Scientist: The target is a retroviral-like aspartic protease, with this sequence: MVRVEKRIKAHKDGRILEATALFDTEKRRSYFSKEFAEKIGYEPYKEPKEVPLAVKGEYGKLIGDTTVYIEVEGYILPEREAIGVIEGLRVDAIIGLNMMESYGIYIENDEIKFRHIPPTSMII

The starting minibinder has this sequence: GISKKDEDIIMKIVLKHIKLAMKVIKKSPKSDIKEISRLYLSKAIAKMNKHLDKLDISQKEANKVAQRFGKEFVKRLKKEIKKYLNQ

This is the structural model for those sequences.
Amino acid sequence: MVRVEKRIKAHKDGRILEATALFDTEKRRSYFSKEFAEKIGYEPYKEPKEVPLAVKGEYGKLIGDTTVYIEVEGYILPEREAIGVIEGLRVDAIIGLNMMESYGIYIENDEIKFRHIPPTSMII
Amino acid sequence: GISKKDEDIIMKIVLKHIKLAMKVIKKSPKSDIKEISRLYLSKAIAKMNKHLDKLDISQKEANKVAQRFGKEFVKRLKKEIKKYLNQ
């Protein structure tokens, strides 16, 4: 029901790439588009898999995965994330409920909020 | 704020993550130092918040504590990096 698009960064092997992400509480998992995943690097599957993306029967073709750190609003999320790669996504990334709950991310007034103060307020 | 015992626990988290950050920094290109420092600050803050969430204090007070010790992390890590780079 609630979703917002925001810029994020993916960190992998010393590379940092910016992406447009849809934060969407109706998605259980998090995904990259094929096009973005090709830029950051991903491990392709031998056989693509159809997986449900949302409750209403939306499906996507899962073609691989990648492991990255995700940066949201200058806050590098502290855990390495395994992100599935989906063909045909219209955004670079979906940040789903799995990550939003893990990091205390919620949507309020079309903005991303953190339950705790993000460390970007600290000089480093 | 919080008890001395809890401050000591949080300071141990800070010092542990500084050590972990320096271990990685010493094995990495100098161009990665800022990214590694930011990552280990985030890890330290996350660990502090797990401890603070157990305490009977307001979210506002917990955030003040996490911010104070996060700044302490940054201060001490900068000293360690400067010492390492001057060797």
């Amino acid at each position: 029901m609630v979703r917002v698009e925001k810029r994020i960064k993916a960190h992998k092997d010393g590379r940092i790439l910016e992406a447009t992400a849809l934060f969407d509480t109706e998605k259980r998992r998090s995904y990259f588009s094929k096009e973005f995943a090709e830029k950051i690097g991903y491990e392709p599957y031998k056989e693509p898999k159809e997986v449900p993306l949302a409750v209403k029967g939306e499906y996507g073709k899962l073609i691989g995965d990648t492991t990255v750190y995700i940066e949201v609003e200058g806050y590098i999320l502290p855990e390495r994330e395994a992100i599935g790669v989906i063909e045909g996504l219209r955004v670079d990334a979906i940040i789903g409920l799995n990550m939003m709950e893990s990091y205390g991310i919620y949507i309020e007034n079309d903005e991303i909020k953190f339950r705790h103060i993000p460390p970007t307020s600290m000089i480093i | 704020g919080i008890s001395k015992k809890d401050e000591d626990i949080i300071m141990k988290i800070v010092l542990k993550h500084i050590k972990l950050a320096m271990k990685v920094i010493k094995k990495s290109p100098k161009s990665d130092i800022k990214e590694i420092s930011r990552l280990y600050l985030s890890k330290a803050i996350a660990k502090m918040n797990k401890h603070l969430d157990k305490l009977d204090i307001s979210q506002k007070e917990a955030n003040k504590v996490a911010q104070r010790f996060g700044k302490e992390f940054v201060k001490r890590l900068k000293k360690e990096i400067k010492k390492y780079l001057n060797q």

Colleague: Every structure here is modeled, and every effect on binding is predicted rather than measured.

Scientist: Does binding rise after I45F in the binder?

Colleague: No, predicted binding falls sharply. Ile45, on helix 2, rests against the target's Pro119 and Met122, but with phenylalanine there the binder has no reliable placement. The larger ring may be hard to accommodate in this design. The starting sequence remains the template, the best design so far.

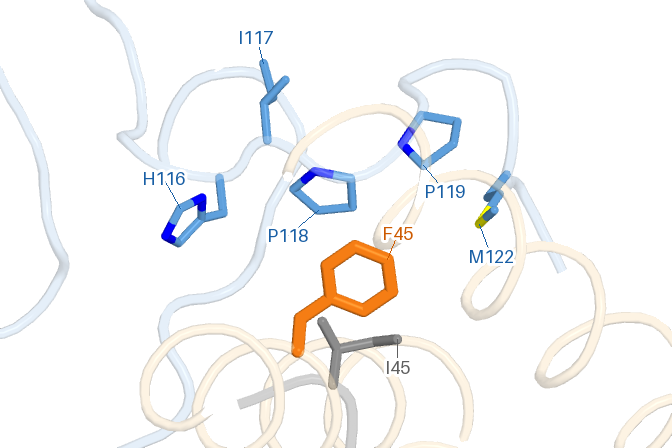
I45F near target residues Pro119 and Met122, with the old side chain gray, the new one orange and the target's residues blue. Only one of the repeated predictions is pictured each time, with dashes for its possible hydrogen bonds; a bond that most other predictions lack is treated as absent in the text.

Scientist: How does N63H change binding?

Colleague: It erodes predicted binding. Asn63, on helix 3, touches the target's Ile117, and histidine keeps that contact while adding a hydrogen bond to its backbone. However, the binder's Glu35 loses its packing against target His11, as does Leu41 against target Pro119, which may outweigh the gains.

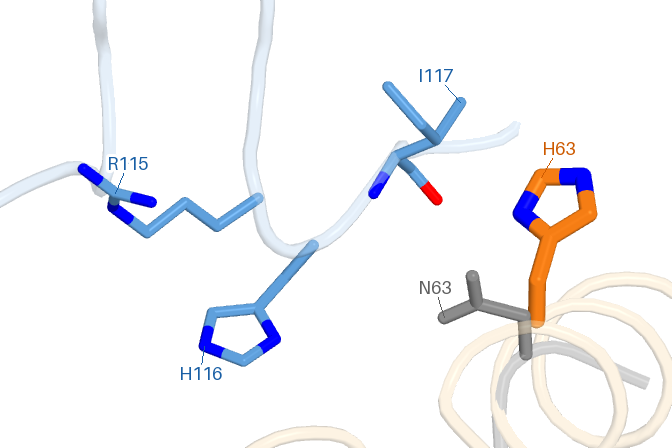
N63H beside target residues Arg115, His116 and Ile117.

Scientist: Could you check whether R38E gives the target a stronger partner than the template?

Colleague: No, a weaker one is predicted. Arg38, on helix 2, forms a salt bridge with the target's Glu71, hydrogen-bonds to its Gly74 backbone and lies against its Ile76 and Ile124. Glutamate leaves the binding mode uncertain, plausibly because it can replace neither polar interaction.

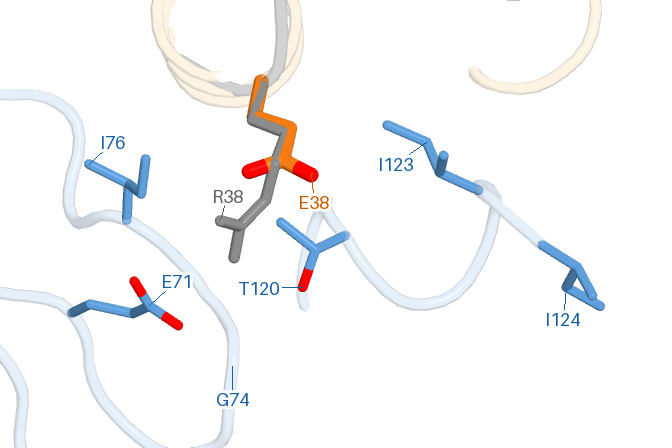
R38E among target residues Glu71, Gly74, Ile76 and Ile124.

Scientist: Does binding go up with A66L?

Colleague: No, it is predicted to fall. Ala66, on helix 3, only grazes the target's Met122, and leucine merely brushes its His116, so the added bulk buys little packing. The binder's Gln59 gains a hydrogen bond to the backbone of target Arg115, but its Asp53 loses one to target His116.

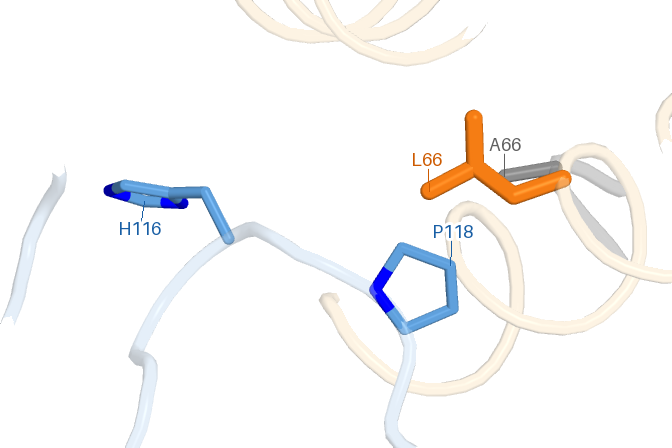
A66L near target residues His116 and Pro118.

Scientist: What does N63L do to binding?

Colleague: It weakens modeled binding. Leucine trades asparagine's contact with target Ile117 for one with Pro118. Hydrogen bonds to the target's backbone appear elsewhere, but the binder's Asp53 loses its bond to target His116, and its Leu41 and Ser42 lose some packing. That rearrangement may be the cost.

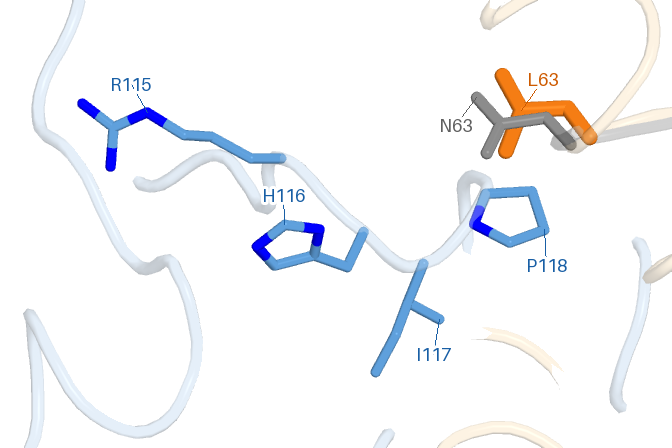
N63L beside target residues His116, Ile117 and Pro118.

Scientist: Does R38Y make a stronger partner?

Colleague: No, a far weaker one is predicted, with no convincing bound arrangement. Tyrosine is large but uncharged, and its rigid ring probably cannot reproduce arginine's links to the target's Glu71 and Gly74.

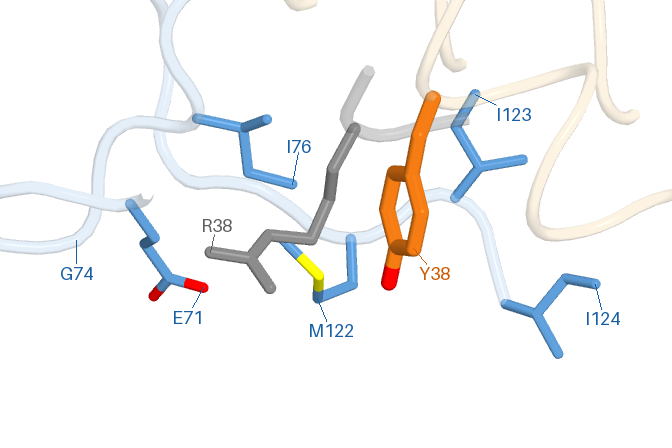
R38Y with target residues Glu71, Gly74 and Ile76.

Scientist: Does binding improve after K43W?

Colleague: No, computed binding drops steeply. Lys43, on helix 2, lies against the target's Pro78 and donates a hydrogen bond to its backbone. The tryptophan variant cannot be placed with confidence, suggesting that this loop suits a slender, flexible side chain better than a broad ring.

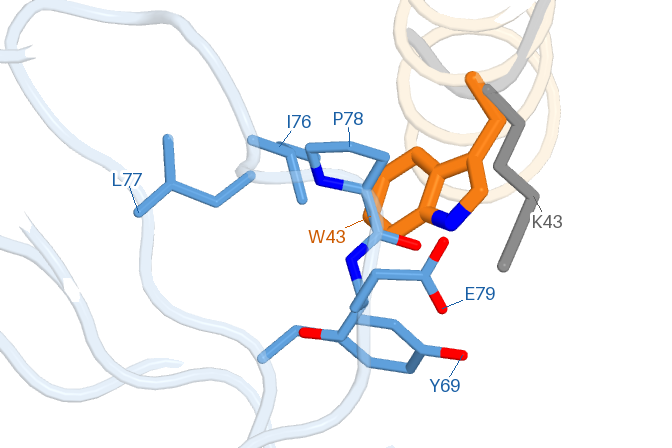
K43W laid onto the earlier design's pose, near target residues Tyr69, Pro78 and Glu79.

Scientist: Briefly, how does R38S affect binding?

Colleague: It erodes predicted binding severely and leaves the complex ill defined. Serine is polar, but probably too short to reach the target's Glu71 or cover its Ile76 as arginine does.

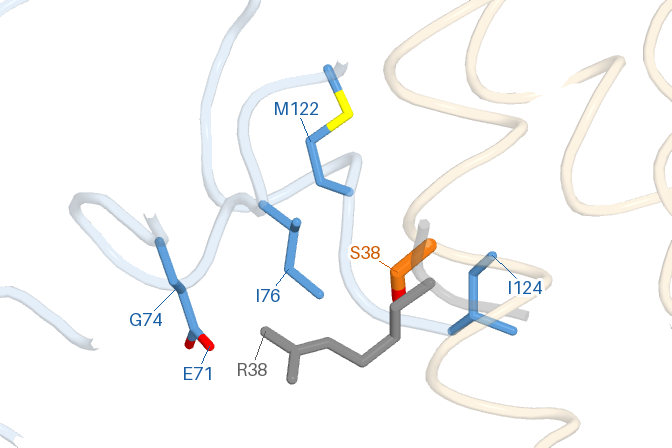
R38S near target residues Glu71, Gly74 and Ile76.

Scientist: Would N63E give the target a stronger partner?

Colleague: No, a weaker one is expected. Glutamate touches the target's Ile117 just as asparagine does, so the contacts do not explain the loss. Asn63 stays, having outranked histidine, leucine and glutamate.

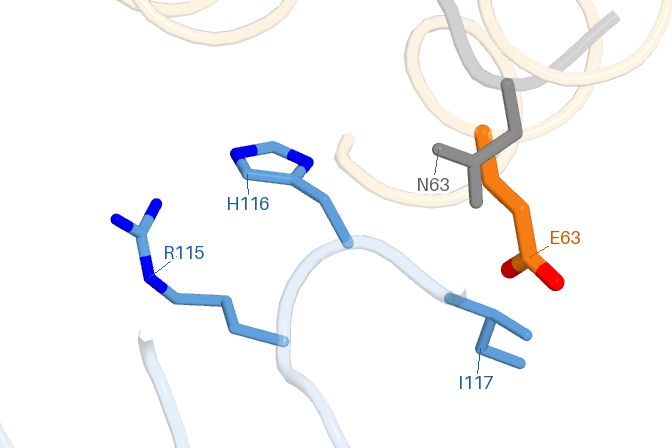
N63E beside target residues Arg115, His116 and Ile117.

Scientist: Does binding rise with L39F?

Colleague: No, it falls a long way in the prediction. Leu39, on helix 2, sits against the target's Tyr69, whereas phenylalanine yields no trustworthy pose. Both are hydrophobic, so size or shape is the likelier problem. The template is still the starting sequence.

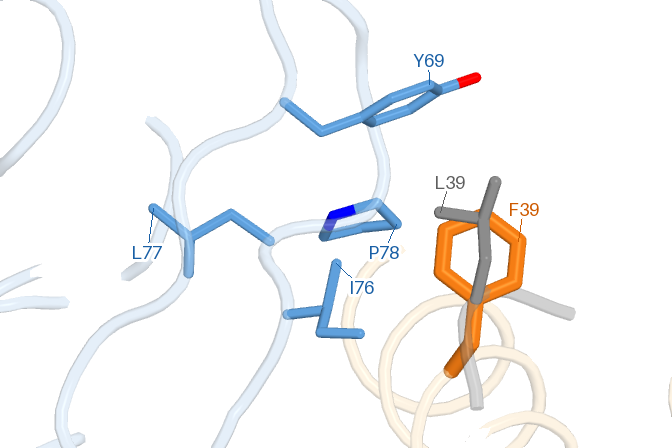
L39F near target residues Tyr69, Ile76 and Pro78.

Scientist: How does E35F change binding?

Colleague: It boosts predicted binding greatly. Glu35, on helix 2, touches and hydrogen-bonds to the target's His11. Phenylalanine gives up that bond but packs against His11, Tyr69 and Ile76 together, a largely aromatic and hydrophobic target patch that probably suits a ring better than a charge. Elsewhere, the binder's Lys43 gains a salt bridge to target Glu79, while its Ala46 loses contact with target Pro78. This variant becomes the template.

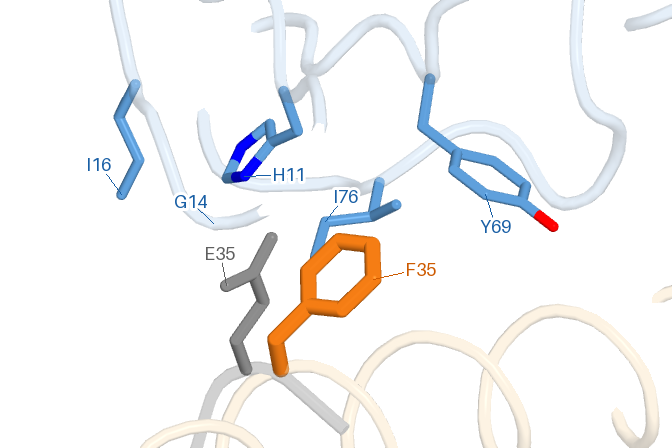
E35F among target residues His11, Tyr69 and Ile76.

Scientist: On this template, does I45F make a stronger partner?

Colleague: Yes, a stronger one is predicted, and the mutation is kept. Here Ile45 touches only the target's Pro119, while phenylalanine also reaches its Met122. The same mutation fares very badly on the starting sequence, so its effect depends on E35F. Perhaps Phe35 anchors the helix well enough to tolerate the change.

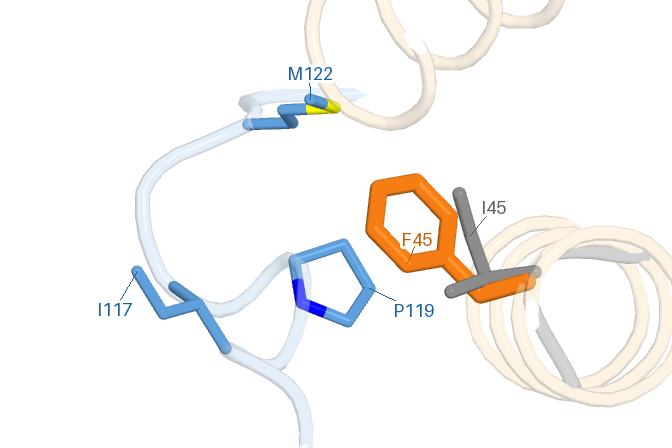
I45F beside target residues Ile117, Pro119 and Met122.

Scientist: Does binding increase after L41S?

Colleague: No, predicted binding stays about flat. Leu41, on helix 2, contacts the target's Pro119, Met122 and Ile124, while serine only skims Met122. The binder's Phe45 picks up target Tyr75 and His116, which may compensate. The template keeps leucine.

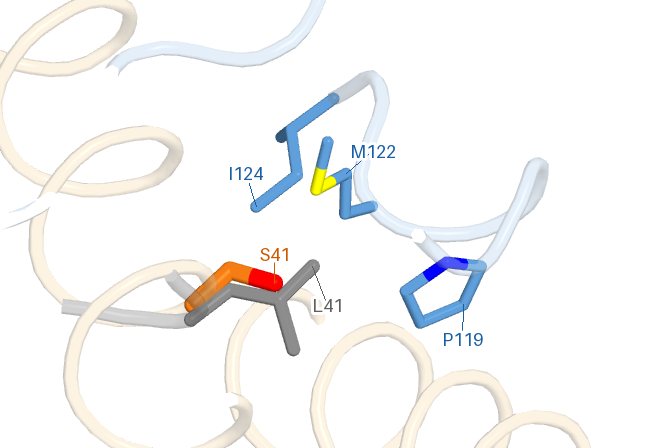
L41S near target residues Pro119, Met122 and Ile124.

Scientist: What is the effect of F35Y?

Colleague: It lowers predicted binding, so Phe35 stays. Tyrosine retains the target's His11 and Ile76 but loses its Tyr69, and target Pro78 now meets the binder's Ala46 instead of Leu39. The added hydroxyl may shift the ring out of its preferred seat.

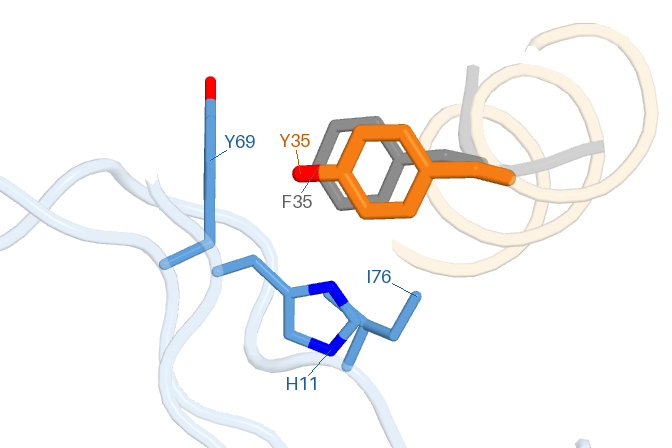
F35Y among target residues His11, Tyr69 and Ile76.

Scientist: Could you check whether F45D gives a stronger partner?

Colleague: No, a roughly equivalent one is predicted. Aspartate keeps the contact with target Pro119 and loses Met122. The contacts do not explain why so drastic a change is tolerated, but it argues against a strict need for a ring here. The template retains Phe45.

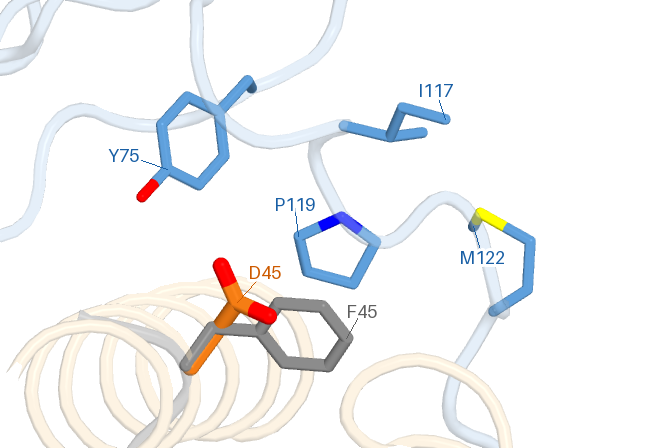
F45D near target residues Tyr75, Pro119 and Met122.

Scientist: Does binding rise after R38I?

Colleague: No, modeled binding falls sharply, and Arg38 stays. Isoleucine still touches the target's Ile76 and adds its Ile123, but the salt bridge to Glu71 and the hydrogen bond to Gly74 are gone. The binder's Leu41 also loses target Met122. Hydrophobic contact alone seems unable to replace arginine.

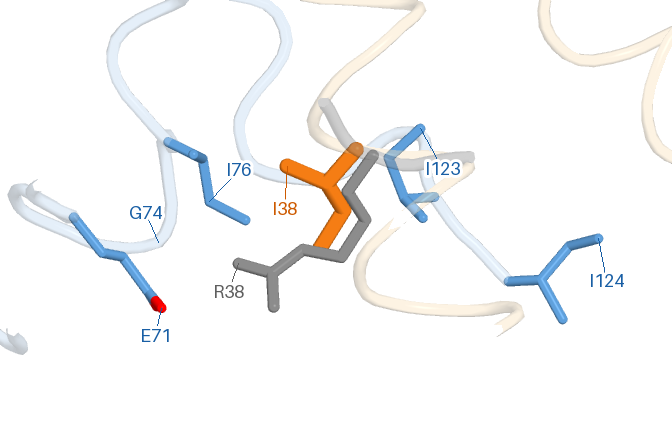
R38I with target residues Glu71, Gly74, Ile76 and Ile123.

Scientist: How does D32R alter binding?

Colleague: It boosts predicted binding and joins the template. Asp32, on helix 2, has no lasting contact with the target, whereas the longer arginine reaches Gly14 in a target loop. A positive charge may also suit the neighboring target Asp13, although no salt bridge appears.

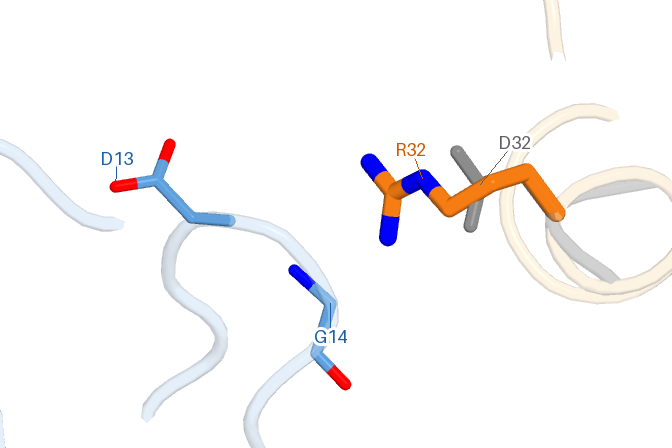
D32R beside target residues Asp13 and Gly14.

Scientist: Does V74A give the target a stronger partner?

Colleague: No, about an equal one in the prediction. Val74, on helix 3, touches the target's Met122 and Ile124, and alanine holds neither. The binder's Lys78 also loses a hydrogen bond to the backbone of target Ile123. Its Lys71 replaces Leu41 against target Met122, perhaps offsetting some of the loss. This step leaves the template unchanged.

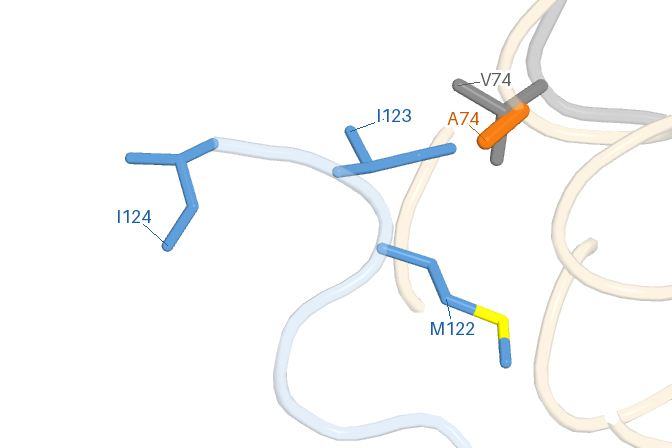
V74A near target residues Met122, Ile123 and Ile124.

Scientist: Which design is best overall?

Colleague: The one carrying D32R/E35F/I45F, which has a confidently modeled interface and is predicted to bind far better than the start. Its sequence is: GISKKDEDIIMKIVLKHIKLAMKVIKKSPKSRIKFISRLYLSKAFAKMNKHLDKLDISQKEANKVAQRFGKEFVKRLKKEIKKYLNQ

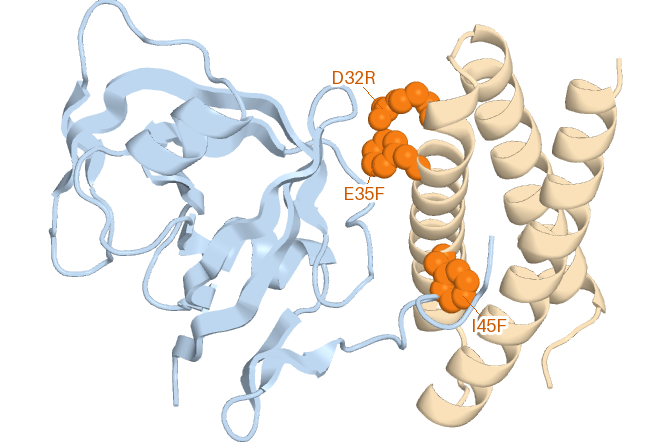
The whole final complex, with the target pale blue, the binder pale orange and the side chains of D32R/E35F/I45F as orange spheres.

Scientist: What does this target want from a binder?

Colleague: The predictions favor an interface carried mainly by helix 2, with phenylalanine at 35 against the target's His11, Tyr69 and Ile76, and arginine at 38 reaching its Glu71 and Gly74 backbone. They also favor leucine at 39 against target Tyr69, lysine at 43 by target Pro78 and Glu79, and arginine at 32 by target Gly14.

Binder positions 41, 45 and 74, facing the target's C-terminal stretch, appear more forgiving in designs with Phe35. There, phenylalanine at 45 outranks isoleucine, though aspartate does about as well as phenylalanine. On helix 3, the predictions prefer keeping Asn63 and the small Ala66. They argue against replacing Arg38, adding a hydroxyl to Phe35, or placing bulky rings at 39 and 43.